Q: The target is a bacterial acyltransferase: MVTDPYPPLSPSLPTWGNAVTRFVGRLILGLGGFRWVGPMPDLKKFVLIGAPHTSNWDFVYGMALLMALGVRVNWIGKHTIFRPPFGGFMRWLGGVPVDRSRTDGLVAQVCEAMEKADKMIIGLAPEGTRKPVDRWKSGFYRIAVGAGVPIMVGMIDFGRKELRVDSVFEPTGDAEADMAAIRARYKGVKGKHPRNFVD

The starting binder is a nanobody: DVQLQESGGGLVQAGGSLRLSCAASGSVDSFDMMGWWRQAPGKEREFVARINKGGDTYLADSVKGRFTISIDSAENTLALQMNRLKPEDTAVYYCFAVKKVSYWGQGTQVTVSS

In silico complex, binder last:
Amino acid sequence: MVTDPYPPLSPSLPTWGNAVTRFVGRLILGLGGFRWVGPMPDLKKFVLIGAPHTSNWDFVYGMALLMALGVRVNWIGKHTIFRPPFGGFMRWLGGVPVDRSRTDGLVAQVCEAMEKADKMIIGLAPEGTRKPVDRWKSGFYRIAVGAGVPIMVGMIDFGRKELRVDSVFEPTGDAEADMAAIRARYKGVKGKHPRNFVD
Amino acid sequence: DVQLQESGGGLVQAGGSLRLSCAASGSVDSFDMMGWWRQAPGKEREFVARINKGGDTYLADSVKGRFTISIDSAENTLALQMNRLKPEDTAVYYCFAVKKVSYWGQGTQVTVSS
Repeated sequence: MVTDPYPPLSPSLPTWGNAVTRFVGRLILGLGGFRWVGPMPDLKKFVLIGAPHTSNWDFVYGMALLMALGVRVNWIGKHTIFRPPFGGFMRWLGGVPVDRSRTDGLVAQVCEAMEKADKMIIGLAPEGTRKPVDRWKSGFYRIAVGAGVPIMVGMIDFGRKELRVDSVFEPTGDAEADMAAIRARYKGVKGKHPRNFVD
Repeated sequence: DVQLQESGGGLVQAGGSLRLSCAASGSVDSFDMMGWWRQAPGKEREFVARINKGGDTYLADSVKGRFTISIDSAENTLALQMNRLKPEDTAVYYCFAVKKVSYWGQGTQVTVSS
């Protein structure tokens, strides 16, 4: 059926959730007036970035999309919250433990986790904060380089009311140029308006 | 301001071997990881191998069993030993290192003739 606004994911993609979580995600997007402009890339492993991150509403609609699609996106947490008895629950939610006492650092630990998994998407905010910043943090880029995976450039466009895949980016061997090229793809993408004009 | 410089590229017959080196302006032991990507003509850059600070290595499936990655702390270099080379291994090989940011070398050409 080509009428499904949330078509099934490629078999390559990691999945998560159930009928309830998909329904909740689709309800939130419908109430917000957002449509999904896919598809998700046919890839087992990549770094997912989603911007702009100008408000909590970017996070709400981004998460609603992941729920609506039933795609598993992993997040990074301090290893201590993964101790029994809550460890299994935190991993079920997509948590990836990081041990700050290790000498090889955060990026190496995430890359190791991606290597061990059959399928894994690591979700990161390129800004590192919700504030406007002059430069992006390079964590997502360093993970992509170290793990040997591409970067999916995702967009939350309040002006067009779209959640879309802009591109799948491969590192080119110039970190500053690559970061600038990725950042440039977000020019003209609008964040949340102070109020809805159609209400 | 970390500089990486590759060396050891060249022309080799299929089945032959090459050893690539990557010299760093800082200590090779200070990075969280180092490794190699490669780019064949007309193609996107692809991952080849990584070595973590603790010595663990990870290689792309296409090169497993043929390539070995190592760090030589005494020479302050990263090495990639490439054995049983195939024409499809022909590419520019780029060294990378990761700490607070990612660093890339300028690349060294490897050409494998059939």

How does it sit on the target?

A: All structures and binding effects here are computed, not measured, and residues are numbered sequentially along each chain. The nanobody covers two helical stretches of the target, V107 to E115 and Y141 to A147, plus nearby loops. Binder W37, F96 and W104 gather around target V145, while binder R45 reaches the loop at T172. CDR1 and CDR2 face the first stretch and the end of the second, and CDR3 runs past target Y141 and R142.

Q: In which direction does M33I push predicted binding?

A: Downward. M33, in CDR1, rests against target V107, A108, C111 and G146. With isoleucine, no reliable pose emerges. A shorter, branched side chain may bridge the two helices less well in this design, so methionine stays.

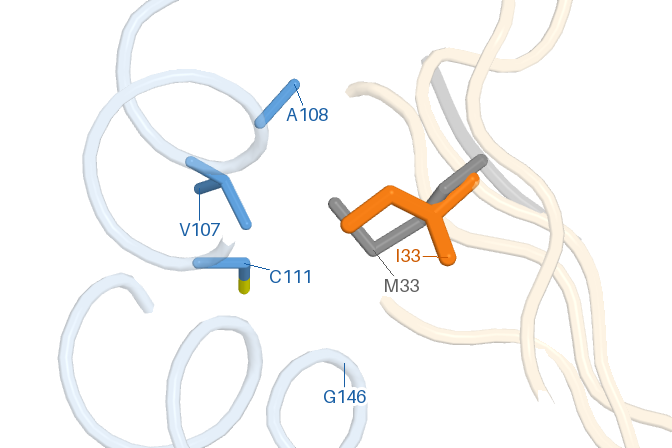
M33I near target V107, A108, C111 and G146, with the old side chain gray, the new one orange and target residues blue. In every panel, a dashed line is a polar contact in that particular model; a bond that most other predictions lack is treated as absent in the text.

Q: R50M: keep or toss, going by predicted binding?

A: Toss; it worsens sharply. R50, in CDR2, lies against target G146 and hydrogen bonds to its backbone. Methionine offers length but no hydrogen bond donor, which may explain why the variant has no convincing placement.

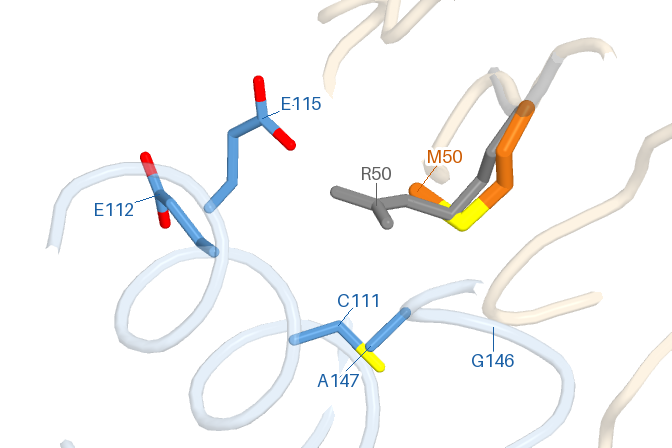
R50M overlaid on the earlier pose, near target C111, E112, E115, G146 and A147.

Q: If Y58L is introduced, what happens to binding?

A: It is predicted to decrease greatly. Y58, also in CDR2, leans on target E115, and with leucine the pose becomes uncertain. A purely hydrocarbon side chain may be a poor neighbor for that glutamate.

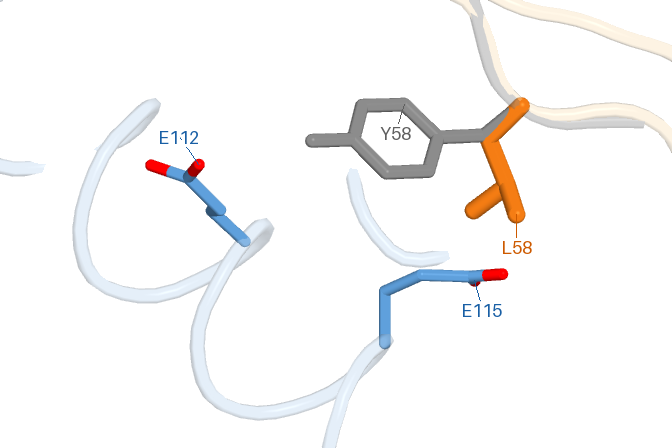
Y58L overlaid on the earlier pose, beside target E112 and E115.

Q: Which way do Y58R and K99D together move predicted binding?

A: Nowhere much, so neither is carried forward. R58 keeps the contact with target E115 and adds a hydrogen bond to the backbone of A147. In CDR3, D99 bonds to target R142 through its backbone just as K99 does, an interaction that needs no particular side chain. The two substitutions could also offset each other.

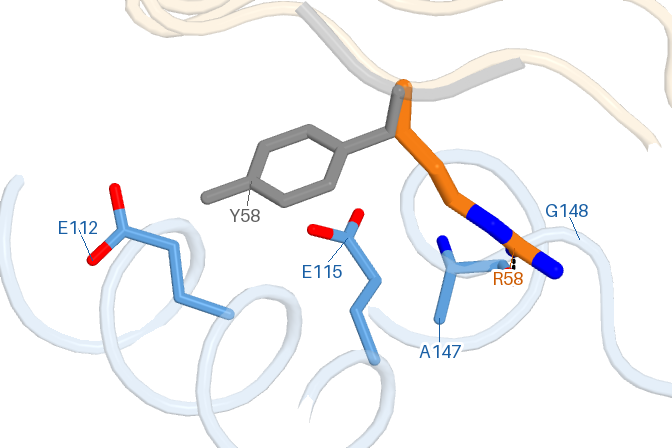
Y58R with target E112, E115, A147 and G148.

Q: Is R50N one to keep or toss?

A: Toss; predicted binding is far weaker, and no dependable pose is found. Asparagine can donate hydrogen bonds, but it is uncharged and probably too short to reach the target G146 backbone as arginine does.

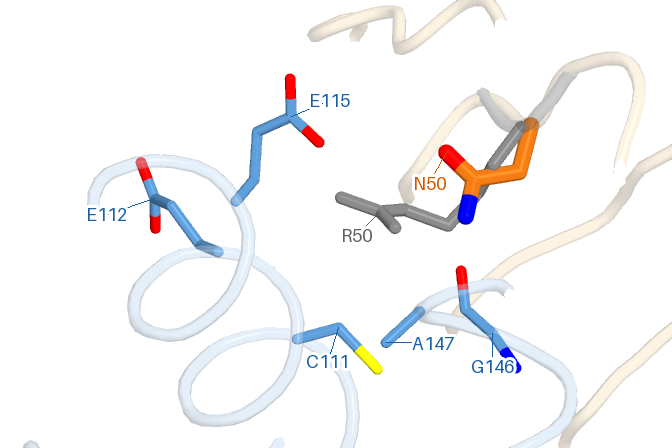
R50N superimposed on the earlier pose, with target C111, E112, E115, G146 and A147.

Q: Suppose F96V goes in. What happens to binding?

A: Predicted binding falls steeply. F96, in CDR3, covers target V145 and G146. Glycine leaves the helix surface exposed for a broad ring to lie on, and valine probably cannot fill that space. The variant has no clear pose.

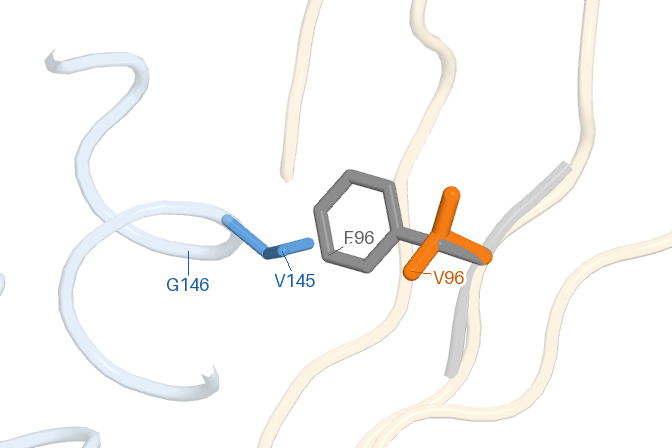
F96V overlaid on the earlier pose, facing target V145 and G146.

Q: In which direction does Y58I push binding?

A: Far downward, in the prediction. Tyrosine's contact with target E115 gives way to an uncertain placement. As with leucine, a nonpolar aliphatic group seems ill suited to this acidic spot.

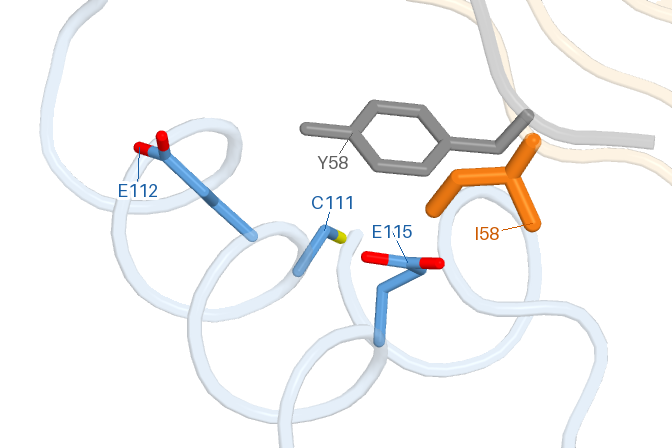
Y58I near target C111, E112 and E115.

Q: K53T with F96E: keep or toss?

A: Toss; modelled binding is much worse, with no trustworthy pose. K53, in CDR2, touches target D104, and threonine gives up its length and positive charge. Glutamate at 96 would put a charge against nonpolar V145. Either substitution could be responsible.

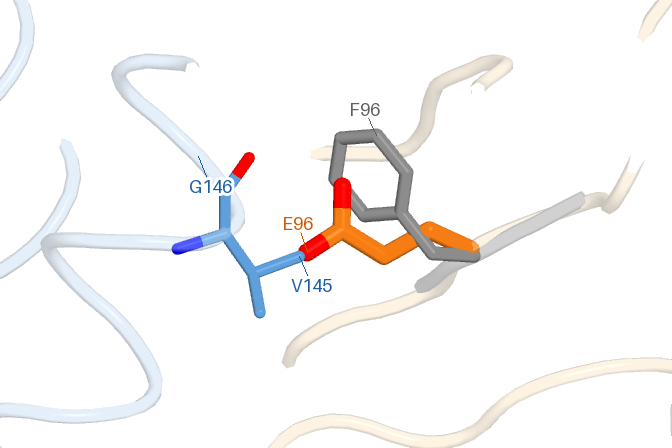
F96E superimposed on the earlier pose, beside target V145 and G146.

Q: What happens to binding if R50V and S102W are introduced?

A: It is expected to drop heavily, and the pose is unresolved. Valine cannot make R50's hydrogen bond to target G146. In CDR3, tryptophan replaces a small serine next to target Y141 and might crowd it. Other replacements of R50 do this much harm alone, so the result says little about tryptophan.

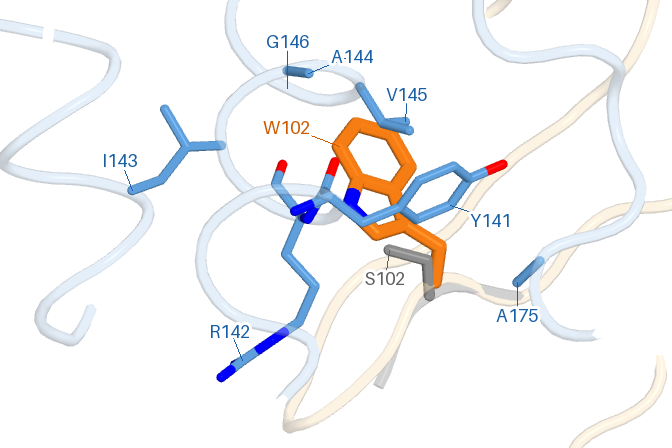
S102W overlaid on the earlier pose, near target Y141 through G146 and A175.

Q: Where do D56S and K100S push predicted binding?

A: Upward, and this variant becomes the best design so far. D56, in CDR2, sits close to target E112, acid against acid, whereas serine only grazes it. In CDR3, S100 retains K100's backbone hydrogen bond to target S138 but loses the one to R142. Relief of charge repulsion is a plausible cause, though neither substitution is tested alone.

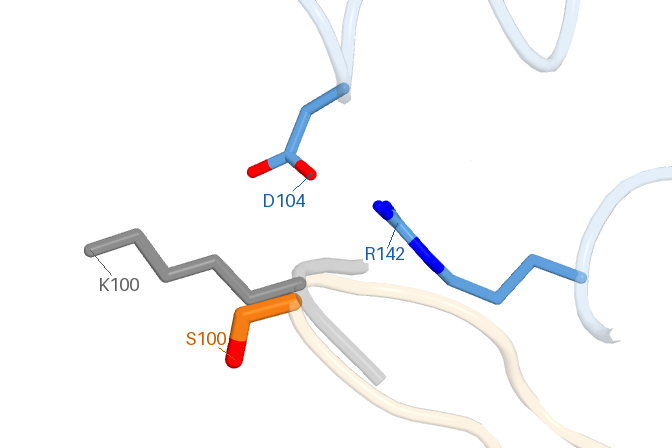
K100S with target D104 and R142.

Q: On that design, is M33H a keep or a toss?

A: Toss; predicted binding worsens greatly, leaving no credible pose. Methionine's flexible chain fits among target V107, A108, C111 and G146. A rigid, polar ring probably suits this largely nonpolar patch poorly.

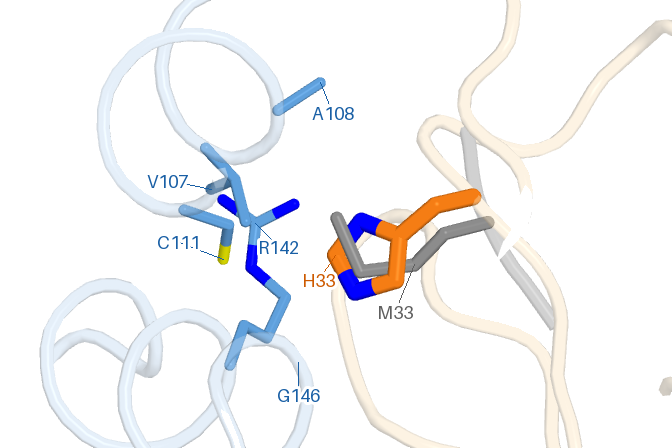
M33H among target V107, A108, C111, R142 and G146.

Q: Say S102L is introduced. What happens to binding?

A: Predicted binding increases, and leucine joins the best design so far. Serine contacts target Y141, while leucine reaches V145 as well, likely extending the hydrophobic cluster there. Elsewhere, binder R50 gains a hydrogen bond to the target C111 backbone, and binder W104 gains one to the G173 backbone.

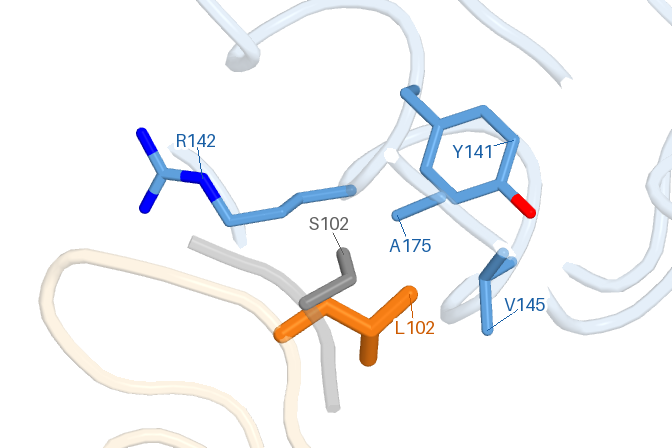
S102L beside target Y141, R142, V145 and A175.

Q: In which direction do F96I and L102Q push binding?

A: Steeply downward, by prediction, with no settled pose. Isoleucine removes the ring over target V145 and G146, and glutamine puts a polar group where leucine meets Y141 and V145. Both probably weaken the same cluster, but their shares cannot be separated.

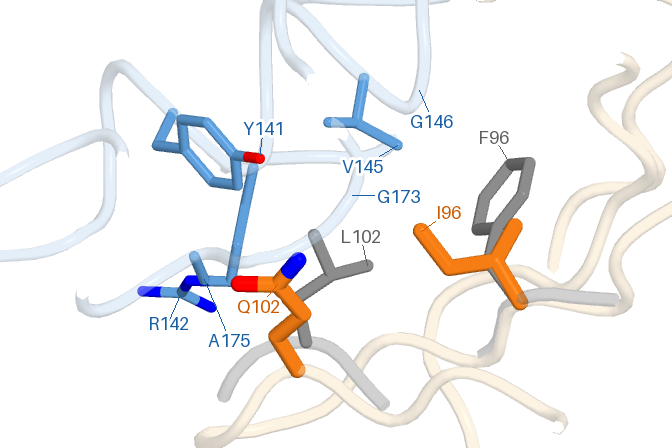
L102Q and F96I overlaid on the earlier pose, with target Y141, R142, V145, G146, G173 and A175.

Q: M33I, now on the design carrying S56, S100 and L102: keep or toss?

A: Either; predicted binding is about the same, and methionine remains. Isoleucine holds on to target V107, A108 and C111 but loses G146, and binder K53 leaves target D104. This substitution hurts the starting design, so the improved interface may be better able to absorb an imperfect fit.

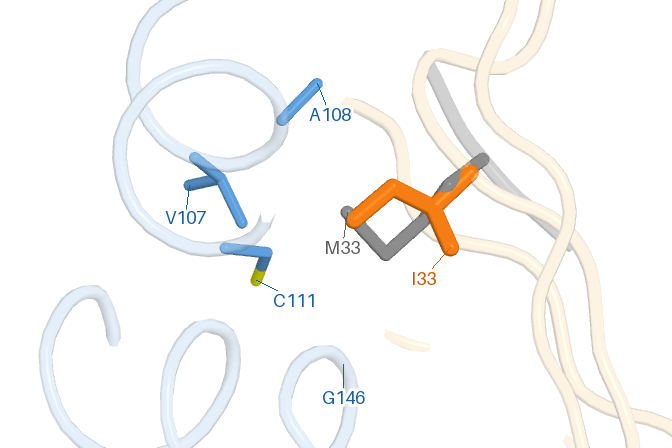
M33I against target V107, A108, C111 and G146.

Q: If R50L is introduced, what happens to binding?

A: The prediction is a large decrease. In this design R50 lies against target C111, hydrogen bonds to the backbones of C111 and G146, and forms a salt bridge with E115. Leucine can supply none of those polar interactions, which likely explains the lack of a reliable pose.

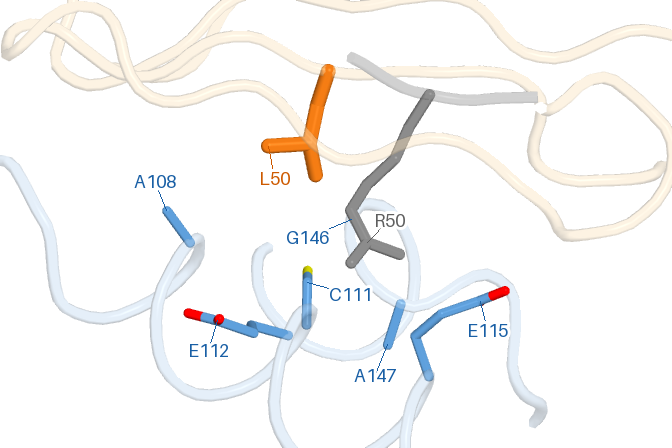
R50L near target A108, C111, E112, E115, G146 and A147.

Q: Which way does Y58D push predicted binding?

A: Upward, making this the best design so far. Like tyrosine, aspartate contacts target E115, but it brings a like charge close. Binder N52 gains a hydrogen bond to the target A108 backbone, while M33 loses target V107 and R50 loses its salt bridge to E115. A small shift in seating may help, but these contacts do not clearly explain the gain.

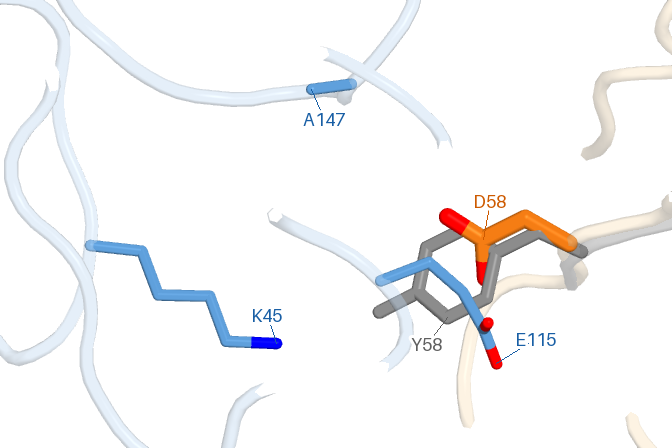
Y58D with target K45, E115 and A147.

Q: F96N with L102F: keep or toss?

A: Toss; computed binding is far worse, and the placement is uncertain. Asparagine puts a small polar group where F96 covers target V145 and G146. Phenylalanine is bulkier than L102, which by now touches target Y141, R142 and V145. Losing F96 could account for the drop, so phenylalanine at 102 cannot be judged separately.

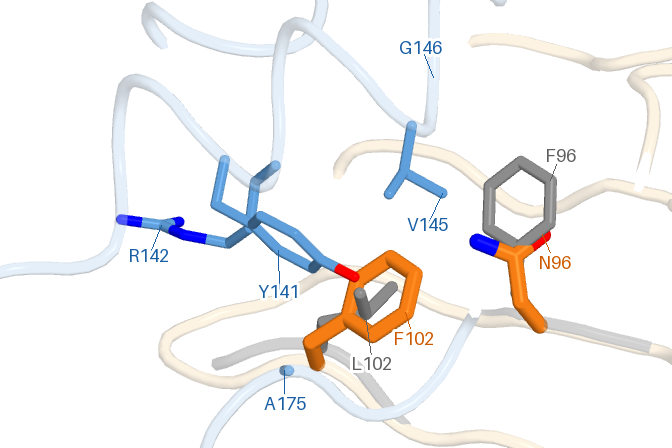
L102F and F96N superimposed on the earlier pose, near target Y141, R142, V145, G146 and A175.

Q: Which design is best overall?

A: The one carrying D56S, Y58D, K100S and S102L. It is predicted to bind far better than the start, with moderate confidence in the modelled interface.

Its sequence is: DVQLQESGGGLVQAGGSLRLSCAASGSVDSFDMMGWWRQAPGKEREFVARINKGGSTDLADSVKGRFTISIDSAENTLALQMNRLKPEDTAVYYCFAVKSVLYWGQGTQVTVSS

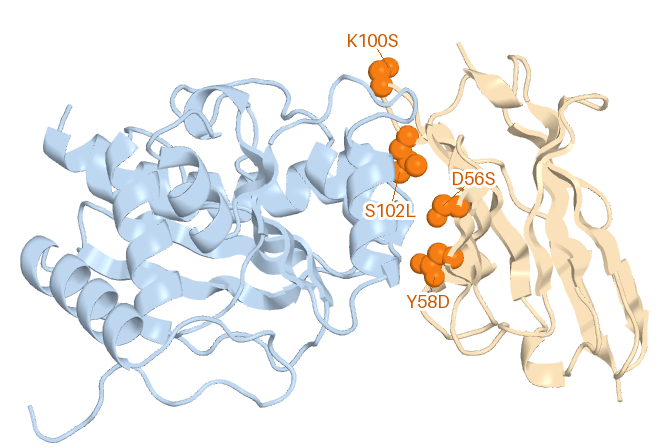
The final complex, with the target pale blue, the binder pale orange and side chains that differ from the start as orange spheres.

Q: What does this target want from a binder?

A: The predictions favor hydrophobic cover over target V145 and G146, with phenylalanine at binder position 96 and leucine at 102. Framework W37 and W104 complete that cluster, and R45 bonds to the target T172 backbone, though those three are never varied. Arginine is favored at 50, apparently for its reach and its hydrogen bonding to the target backbone. Every variant replacing R50 or F96 is predicted to bind far worse.

At binder position 33, the predictions favor a flexible nonpolar chain against target A108 and C111. Methionine is safest, isoleucine depends on the rest of the design, and histidine is one to avoid. Serines at 56 and 100 are favored as a pair, perhaps because an acid near target E112 is removed. At 58, polar or charged side chains fare better than leucine or isoleucine, and aspartate improves predicted binding despite neighboring target E115, so charge matching alone is an unreliable guide there.